# Editing an antibody Fv against MurR

The target is the HTH-type transcriptional regulator MurR from Lysinibacillus, possibly just one domain of it.

Target sequence: MNLLDRMRDQFHSFTEKEQVIASYIIQRTSIQNENITVLAKELNTSPATITRFCKKVGCKSFIEMKMELERGAAIHKSLNNQRT

Starting Fv, numbered sequentially along each chain: VH: EVQLQQSGPELVQPGASVKISCKTSGYTFTRLIIHWVKQSHGKSLEWIGGIDPGSGKASYKQSFKDKATLTVDKSSSTAYMELNSLTSEDSAVYYCATSNHEYWGQGTLVTVSA VL: DILLTQSPAILSVSPGERVSFSCRASQSVHFFLHWFQQRINGSPRLLIEYATLSASGIPSRFSGSGSGTDFTLTINSVESEDIADYYCQQLLNKPYTFGSGTKLEIK

The predicted pose of the binder on its target:
């Protein structure tokens, strides 16, 4: 089960802030160029909150979450590059 | 290239069982859920259930819990759906699809003769 | 179960017209609403995922909007190849229900 499936399955159990974080991640094509501090500022939250979210969805860190999203994007990109 | 190749059409008698295969390629089999969808002739699509190939855990729409059984074979990257105790109401096209329903099999026509 | 109500059942338009398909959910599905095209004898084809995101390889004339309970698929200039049935599906709450579909006909 990939990261997006895990977020979908858990979405009802997320707090309102966790749903904002999940929505941002799901509706972006990539977050590879964002560091945790910039993302926390954009979402009006803390890096600690983002780290807790990553662990809640089964990633050890924000870096691991970005790597798992990149693997999903690479599969999608190799098959079709036209998604916006 | 992601592909989901389903087994061919089935013509079966009432009361029989059928097992439809969905062979996947072009991605790591355990990364995506496999969903199964029913479409009766001229009707909308109906979600039957889904299976996580990593754990083998399946979930079903309640009306299909006693009708369908979802399994996987990791060594062949193949998902299966078995339909039991077939009636004419089970005549339909059956699809497999990936987690976000981005990739679909070509469909398997099941016809239950009277 | 979350009921998805699609309207109208049939749209009949001329080439080049703008058309909109409606999908309404019986309770909020947030943005977990996807749109599919199905041509005669074909498998469903994902057009729009998560309410607004175009799937890979989908022509720019297709767009999606809405959130919560009210969703719209729009084709800004219909082409003859767009003759198909169109379905919405929610992927938030099991069972993952589909709408009843809207048939697009080209005059």
């Amino acid at each position: 089960m990939n990261l997006l499936d895990r977020m979908r399955d858990q979405f009802h159990s997320f707090t309102e802030k966790e749903q904002v974080i999940a929505s941002y991640i799901i509706q972006r094509t990539s977050i590879q160029n964002e560091n945790i501090t910039v993302l926390a500022k954009e979402l009006n939250t803390s890096p600690a909150t983002i780290t807790r979210f990553c662990k809640k969805v089964g990633c050890k860190s924000f870096i691991e979450m970005k790597m798992e999203l990149e693997r999903g994007a690479a599969i999608h990109k190799s098959l079709n590059n036209q998604r916006t | 290239e992601v592909q989901l190749q389903q087994s061919g059409p089935e013509l079966v008698q009432p009361g029989a069982s059928v097992k439809i295969s969905c062979k996947t390629s072009g991605y790591t089999f355990t990364r995506l859920i496999i969903h199964w969808v029913k479409q009766s002739h001229g009707k909308s699509l109906e979600w039957i259930g889904g299976i996580d190939p990593g754990s083998g855990k399946a979930s079903y729409k309640q009306s299909f819990k006693d009708k369908a059984t979802l399994t996987v074979d990791k060594s062949s990257s193949t998902a299966y759906m078995e339909l039991n105790s077939l009636t004419s109401e089970d005549s339909a096209v059956y699809y497999c699809a990936t987690s976000n329903h981005e990739y679909w099999g070509q469909g398997t026509l099941v016809t239950v003769s009277a | 179960d979350i009921l998805l109500t699609q309207s109208p059942a049939i749209l009949s338009v001329s080439p080049g017209e703008r058309v909109s398909f409606s999908c309404r959910a019986s309770q909020s599905v947030h943005f977990f609403l996807h749109w599919f095209q199905q041509r005669i004898n074909g498998s469903p084809r994902l057009l729009i995922e998560y309410a607004t995101l175009s799937a890979s390889g989908i022509p720019s004339r297709f767009s999606g909007s809405g959130s919560g309970t009210d969703f719209t698929l729009t084709i800004n200039s219909v082409e003859s190849e767009d003759i198909a049935d169109y379905y919405c599906q929610q992927l938030l709450n099991k069972p993952y229900t589909f709408g009843s579909g809207t048939k697009l006909e080209i005059k």

No experiment stands behind these structures or binding outcomes; all are predictions.

## The CDR3 loops and the Phe11 patch

Step 1 paired H:S99T in heavy-chain CDR3 with L:N93S in light-chain CDR3. H:Ser99 had hydrogen-bonded to the target's Asp5 (target residues carry no prefix), and L:Asn93 to His12. The variant was predicted to engage MurR far less strongly than the starting design did. It could not be placed reliably. Added branching or a shorter reach may have spoiled those bonds.

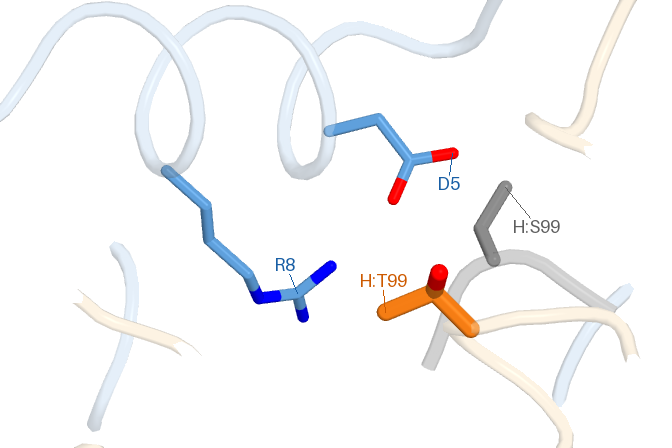
H:S99T near Asp5 and Arg8, with the old side chain gray, the new one orange and target residues blue. In every panel, a dashed line is a polar contact in that particular model; the discussion ignores those that don't recur across predictions.

Step 2 tried L:F32L and L:L53F. L:Phe32 in CDR-L1 had rested against Arg8, Phe11 and Ile26, and L:Leu53 in CDR-L2 against Gln27. This variant was dropped, with far worse predicted binding. Its orientation was uncertain; leucine may have left a gap where the broad ring had been, though the other edit could also have contributed.

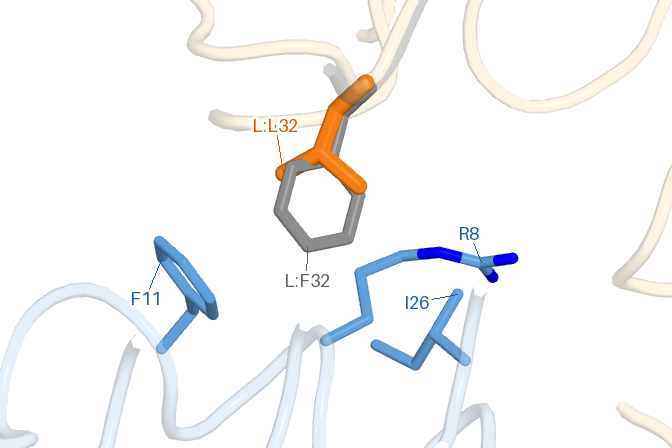
L:F32L overlaid on the earlier pose, with Arg8, Phe11 and Ile26.

## CDR-H1 and the target's C-terminal helix

Step 3 combined H:R31Y and L:S56P. H:Arg31 had made a backbone bond with Asn2 and touched Ile75, but sat near the like-charged Arg71. L:Ser56 in CDR-L2 had only grazed His76 and Asn80. Per the model, the pair probably boosted affinity, and it became the working design.

H:Tyr31 kept the backbone bond, lay against Asn2, Arg71, Gly72 and Ile75, and hydrogen-bonded to the Gly72 backbone. L:Pro56 settled onto His76, Leu79 and Asn80. Relief of charge repulsion and fuller coverage of the helix both plausibly helped.

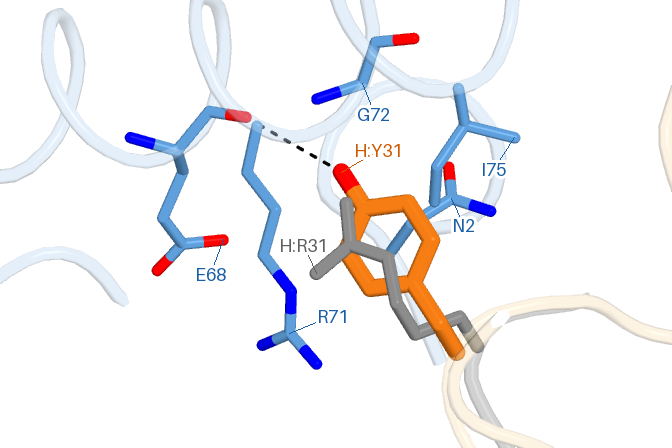
H:R31Y with Asn2, Glu68, Arg71, Gly72 and Ile75.

Step 4 made H:Y31D, replacing that new ring, and L:Y96I, where the CDR-L3 tyrosine had brushed Arg8 and Asp9. In summary, the prediction was a large setback. H:Asp31 formed a salt bridge with Arg71 but lost Gly72, and L:Ile96 made no lasting contact. Covering the helix may have mattered more than pairing its charge, though the second edit clouded that reading.

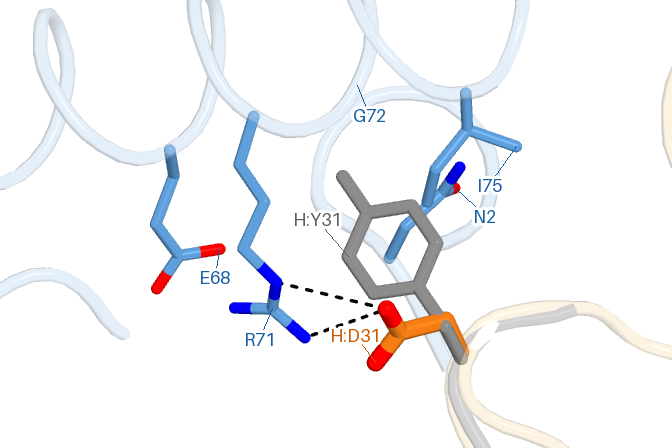
H:Y31D with Asn2, Glu68, Arg71, Gly72 and Ile75.

## The light chain's face and its heavy-chain neighbors

Step 5 brought L:F31L and L:E49K. L:Phe31 had covered Phe11, Ser23, Ile26 and Gln27, while the framework residue L:Glu49 had hydrogen-bonded to His76. Set against the working design, the variant was predicted to bind far more weakly. L:Leu31 lost Phe11 but kept the rest, and L:Lys49 hardly reached His76. Reversing the charge beside that histidine was a plausible cause.

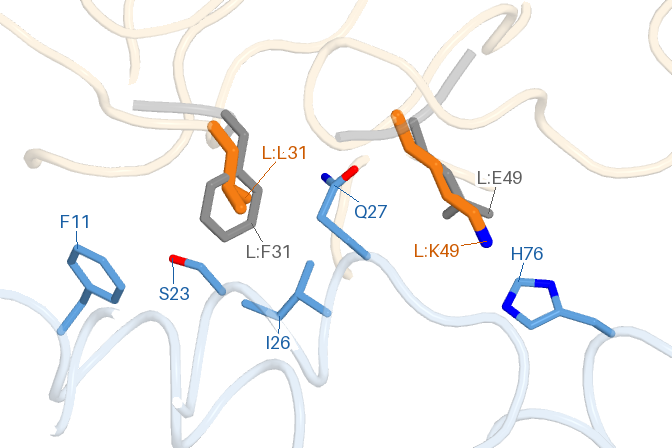
L:F31L and L:E49K with Phe11, Ser23, Ile26, Gln27 and His76.

Step 6 combined H:S99M, L:L53R and L:L92V. The old residues had, respectively, bonded to Asp5, touched Gln27, and leaned on Phe11 and His12. According to the prediction, the variant bound far worse than the working design. No dependable complex emerged. Methionine could not supply serine's hydroxyl bond, but any of the edits might have been responsible.

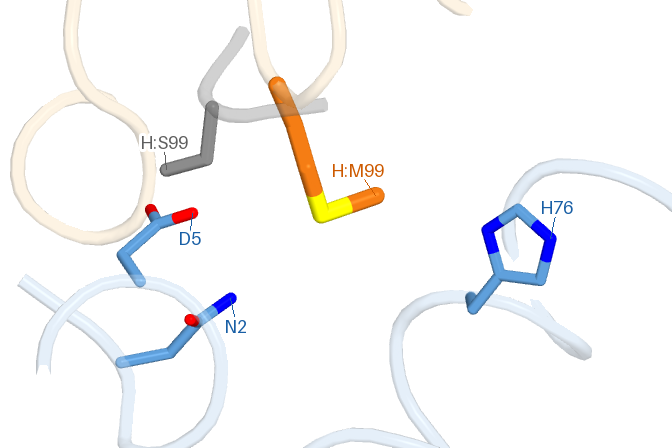
H:S99M with Asn2, Asp5 and His76.

Step 7 tried L:F31L again, now with L:H30Y and L:L91F. L:His30 and L:Phe31 had both touched Phe11, and L:Leu91 had bonded to Arg8 through its backbone. The variant engaged MurR more strongly in the model and became the working design.

L:Tyr30 lay against Phe11, and L:Leu31 held Ser23, Ile26 and Gln27. L:Phe91 traded the backbone bond for packing against Arg8, while L:Thr52 gained a hydrogen bond to Gln27. The new rings may have offset the one removed. Leucine's acceptance here also shifted suspicion for step 5 toward L:E49K.

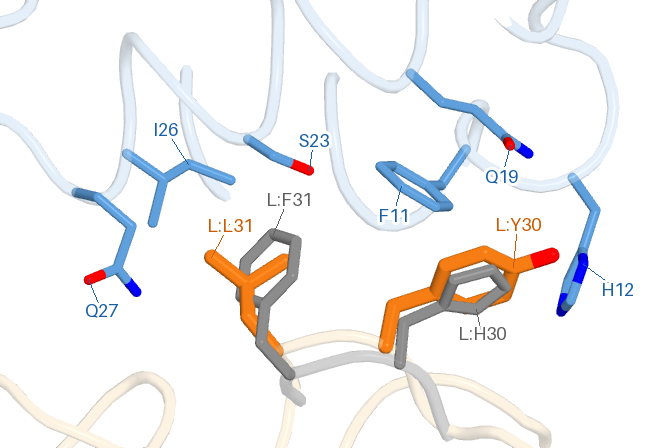
L:F31L and L:H30Y with Phe11, His12, Gln19, Ser23, Ile26 and Gln27.

Step 8 made H:E102S, L:Y30S and L:L31I. H:Glu102 in CDR-H3 had touched His76, while the light-chain pair had covered Phe11, Ser23, Ile26 and Gln27. This one was discarded, as predicted binding was worse. H:Ser102 lost contact and the L:Thr52 bond to Gln27 disappeared, although L:Ser30 and L:Ile31 kept their partners. The short serines probably buried less surface.

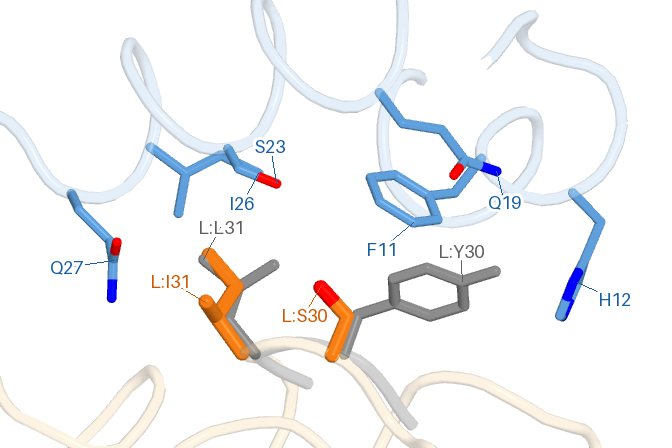
L:L31I and L:Y30S with Phe11, His12, Gln19, Ser23, Ile26 and Gln27.

Step 9 introduced L:F32N and L:L53K, replacing the ring on Arg8, Phe11 and Ile26 and the leucine on Gln27. Per the model, these edits probably lowered affinity sharply. The binding arrangement was unresolved. Polar side chains likely made poor substitutes for nonpolar packing, but as in step 2 the two positions could not be separated.

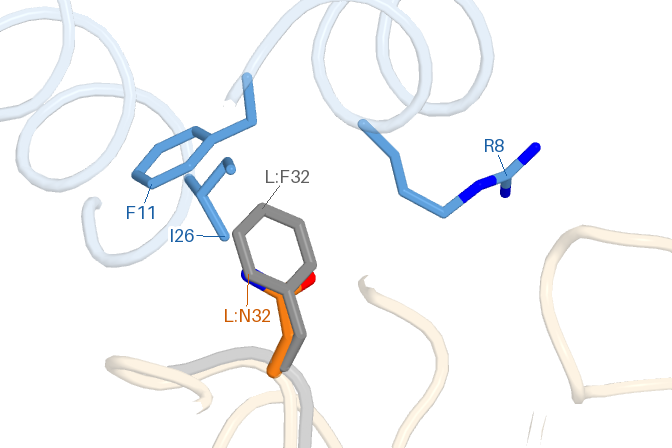
L:F32N superposed on the earlier pose, with Arg8, Phe11 and Ile26.

## Around Arg8, Leu79 and the target's N-terminus

Step 10 paired H:Y103M with L:F91D. H:Tyr103 in CDR-H3 had by then only skimmed Ile75 and His76, and L:Phe91 had lain against Arg8. The computed result was an improvement, and both edits entered the working design.

L:Asp91 formed a salt bridge with Arg8 and restored the backbone bond. H:Met103 reached Leu79, as did H:Glu102, and the heavy chain's N-terminus engaged Gln82. Charge pairing and a flexible hydrophobic side chain beside a leucine were both plausible sources of the gain.

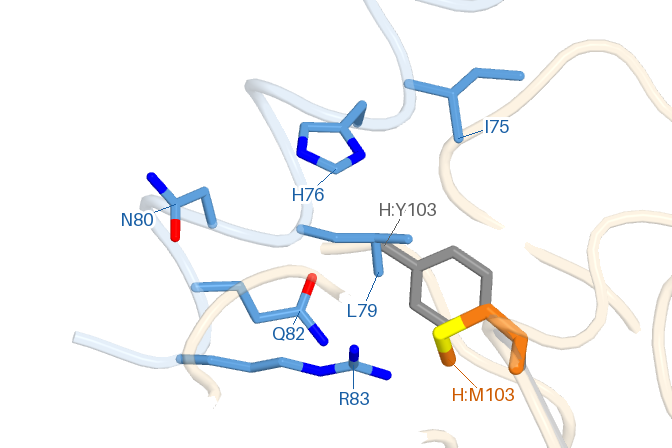
H:Y103M with Ile75, His76, Leu79, Asn80, Gln82 and Arg83.

Step 11 tried H:Y31F and H:D52S. Besides packing, H:Tyr31 had been bonding to the backbones of Glu68 and Gly72, while H:Asp52 in CDR-H2 had touched Met1. The variant and the working design were predicted to bind about equally, so nothing was carried forward. H:Phe31 kept the packing without those bonds, and H:Ser52 lost Met1. That suggested the ring mattered more than its hydroxyl.

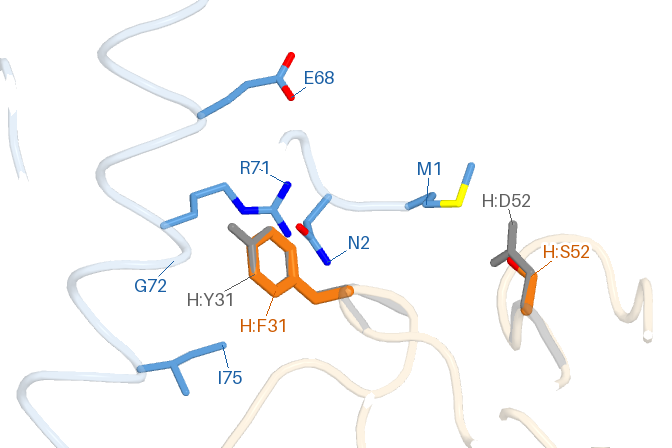
H:Y31F and H:D52S with Met1, Asn2, Glu68, Arg71, Gly72 and Ile75.

## The CDR1 loops and the light-chain contacts beside them

Step 12 combined H:Y27M and L:L31H. H:Tyr27 had leaned on Ile75, and L:Leu31 on Ser23, Ile26 and Gln27. According to the prediction, the variant bound far worse than the working design. H:Met27 lost its contact and L:His31 kept only Gln27. H:Tyr31 also slipped off Gly72, and L:Pro56 off Leu79. Thinner packing on both chains was the likely cause.

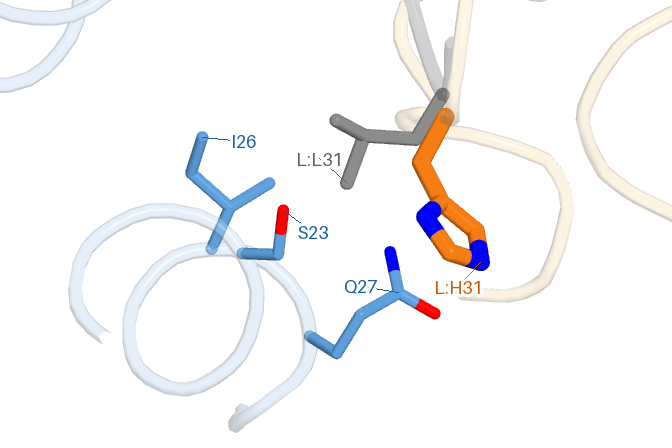
L:L31H with Ser23, Ile26 and Gln27.

Step 13 made H:L32M, L:F32L and L:D91Y. H:Leu32 had lightly touched Asn2 and Asp5, L:Phe32 had spanned Arg8, Phe11 and Ile26, and L:Asp91 had paired with Arg8. The variant was modelled as engaging MurR far less strongly than the working design did. Its placement was unreliable, perhaps because both the ring and the charge beside Arg8 were gone.

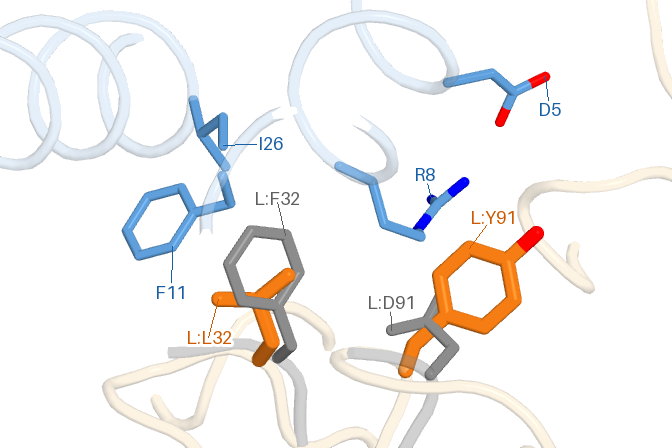
L:F32L and L:D91Y overlaid on the earlier pose, with Asp5, Arg8, Phe11 and Ile26.

Step 14 brought H:Y27W, L:Y30F and L:S54I. H:Tyr27 had touched Ile75, L:Tyr30 had touched Phe11 and Gln19, and L:Ser54 had grazed His76. The prediction showed no real gain or loss, and the working design stayed. Each replacement kept the same partners, suggesting that the aromatic sites accepted other rings and that L:Ile54 was too peripheral to matter.

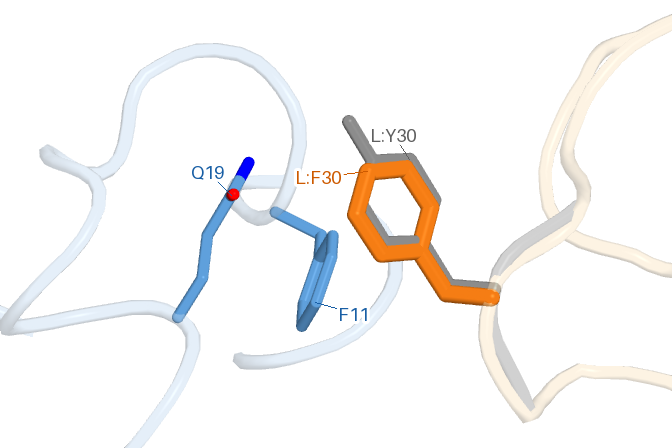
L:Y30F with Phe11 and Gln19.

Step 15 tried L:D91E and L:L92Y. L:Asp91 had held Arg8 by both side chain and backbone, and L:Leu92 had rested on Phe11 and His12. Per the model, the pair probably lowered affinity, and it was set aside.

L:Glu91 kept the salt bridge but lost the backbone bond. L:Tyr92 kept its packing and added a backbone bond to His12, while the distant L:Pro56 lost Leu79. The larger side chains may have shifted the fit, but the contacts did not settle why.

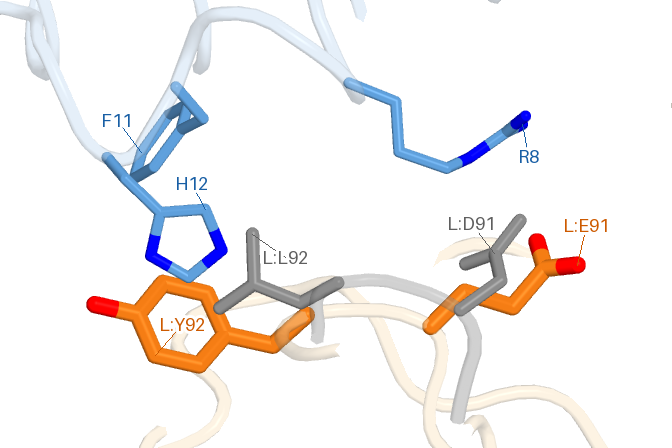
L:L92Y and L:D91E with Arg8, Phe11 and His12.

Step 16 paired L:Y50I with L:D91W. L:Tyr50 in CDR-L2 had packed against Ile26 and made a backbone bond to Gln27, and L:Asp91 had gripped Arg8. In summary, the model predicted a large setback. It found no convincing orientation. Losing the ring or the salt bridge could have contributed; since phenylalanine had been accepted at L:91, a charge there did not seem essential.

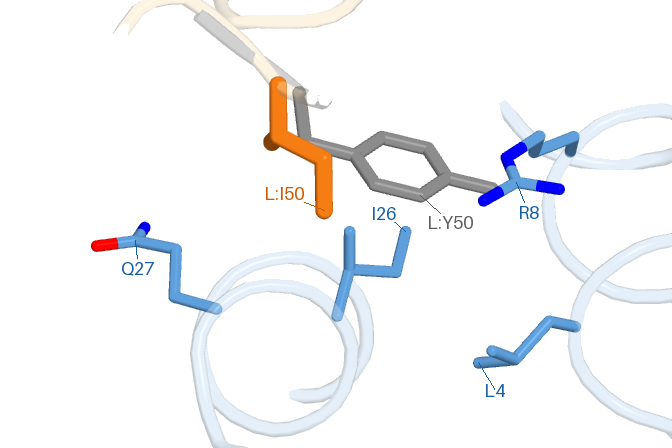
L:Y50I with Leu4, Arg8, Ile26 and Gln27.

## The whole interface

The best design was the one from step 10, carrying H:R31Y, H:Y103M, L:H30Y, L:F31L, L:S56P and L:L91D. It was predicted to bind far better than the start, with a confidently modelled interface.

Its sequence: VH: EVQLQQSGPELVQPGASVKISCKTSGYTFTYLIIHWVKQSHGKSLEWIGGIDPGSGKASYKQSFKDKATLTVDKSSSTAYMELNSLTSEDSAVYYCATSNHEMWGQGTLVTVSA VL: DILLTQSPAILSVSPGERVSFSCRASQSVYLFLHWFQQRINGSPRLLIEYATLSAPGIPSRFSGSGSGTDFTLTINSVESEDIADYYCQQDLNKPYTFGSGTKLEIK

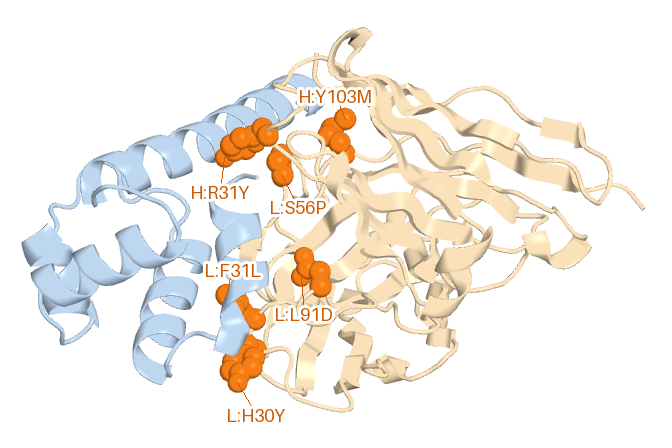
The final complex, with MurR pale blue, the Fv pale orange and side chains that differ from the start as orange spheres.

Since edits always came in groups, the preferences at single positions were inferences. Around MurR's Arg8, Phe11 and Ile26, the predictions favored aromatic rings at L:30, L:32 and L:50, a hydrophobic residue such as leucine at L:31, and aspartate at L:91 to pair with the arginine. They also favored keeping L:Leu53 on Gln27, L:Leu92 on Phe11, and the hydrogen bonds from H:Ser99 to Asp5 and L:Asn93 to His12.

Along the target's C-terminal helix, they favored rings at H:27 and H:31 over Ile75, with L:Pro56 and H:Met103 against Leu79, and with L:Glu49 and H:Glu102 retained near His76. The tyrosine hydroxyls at H:31 and L:30 appeared dispensable.

The predictions argued against replacing L:Phe32, L:Leu53 or H:Ser99, putting lysine at L:49, or trading broad packing for small or polar side chains, even when a salt bridge came in return.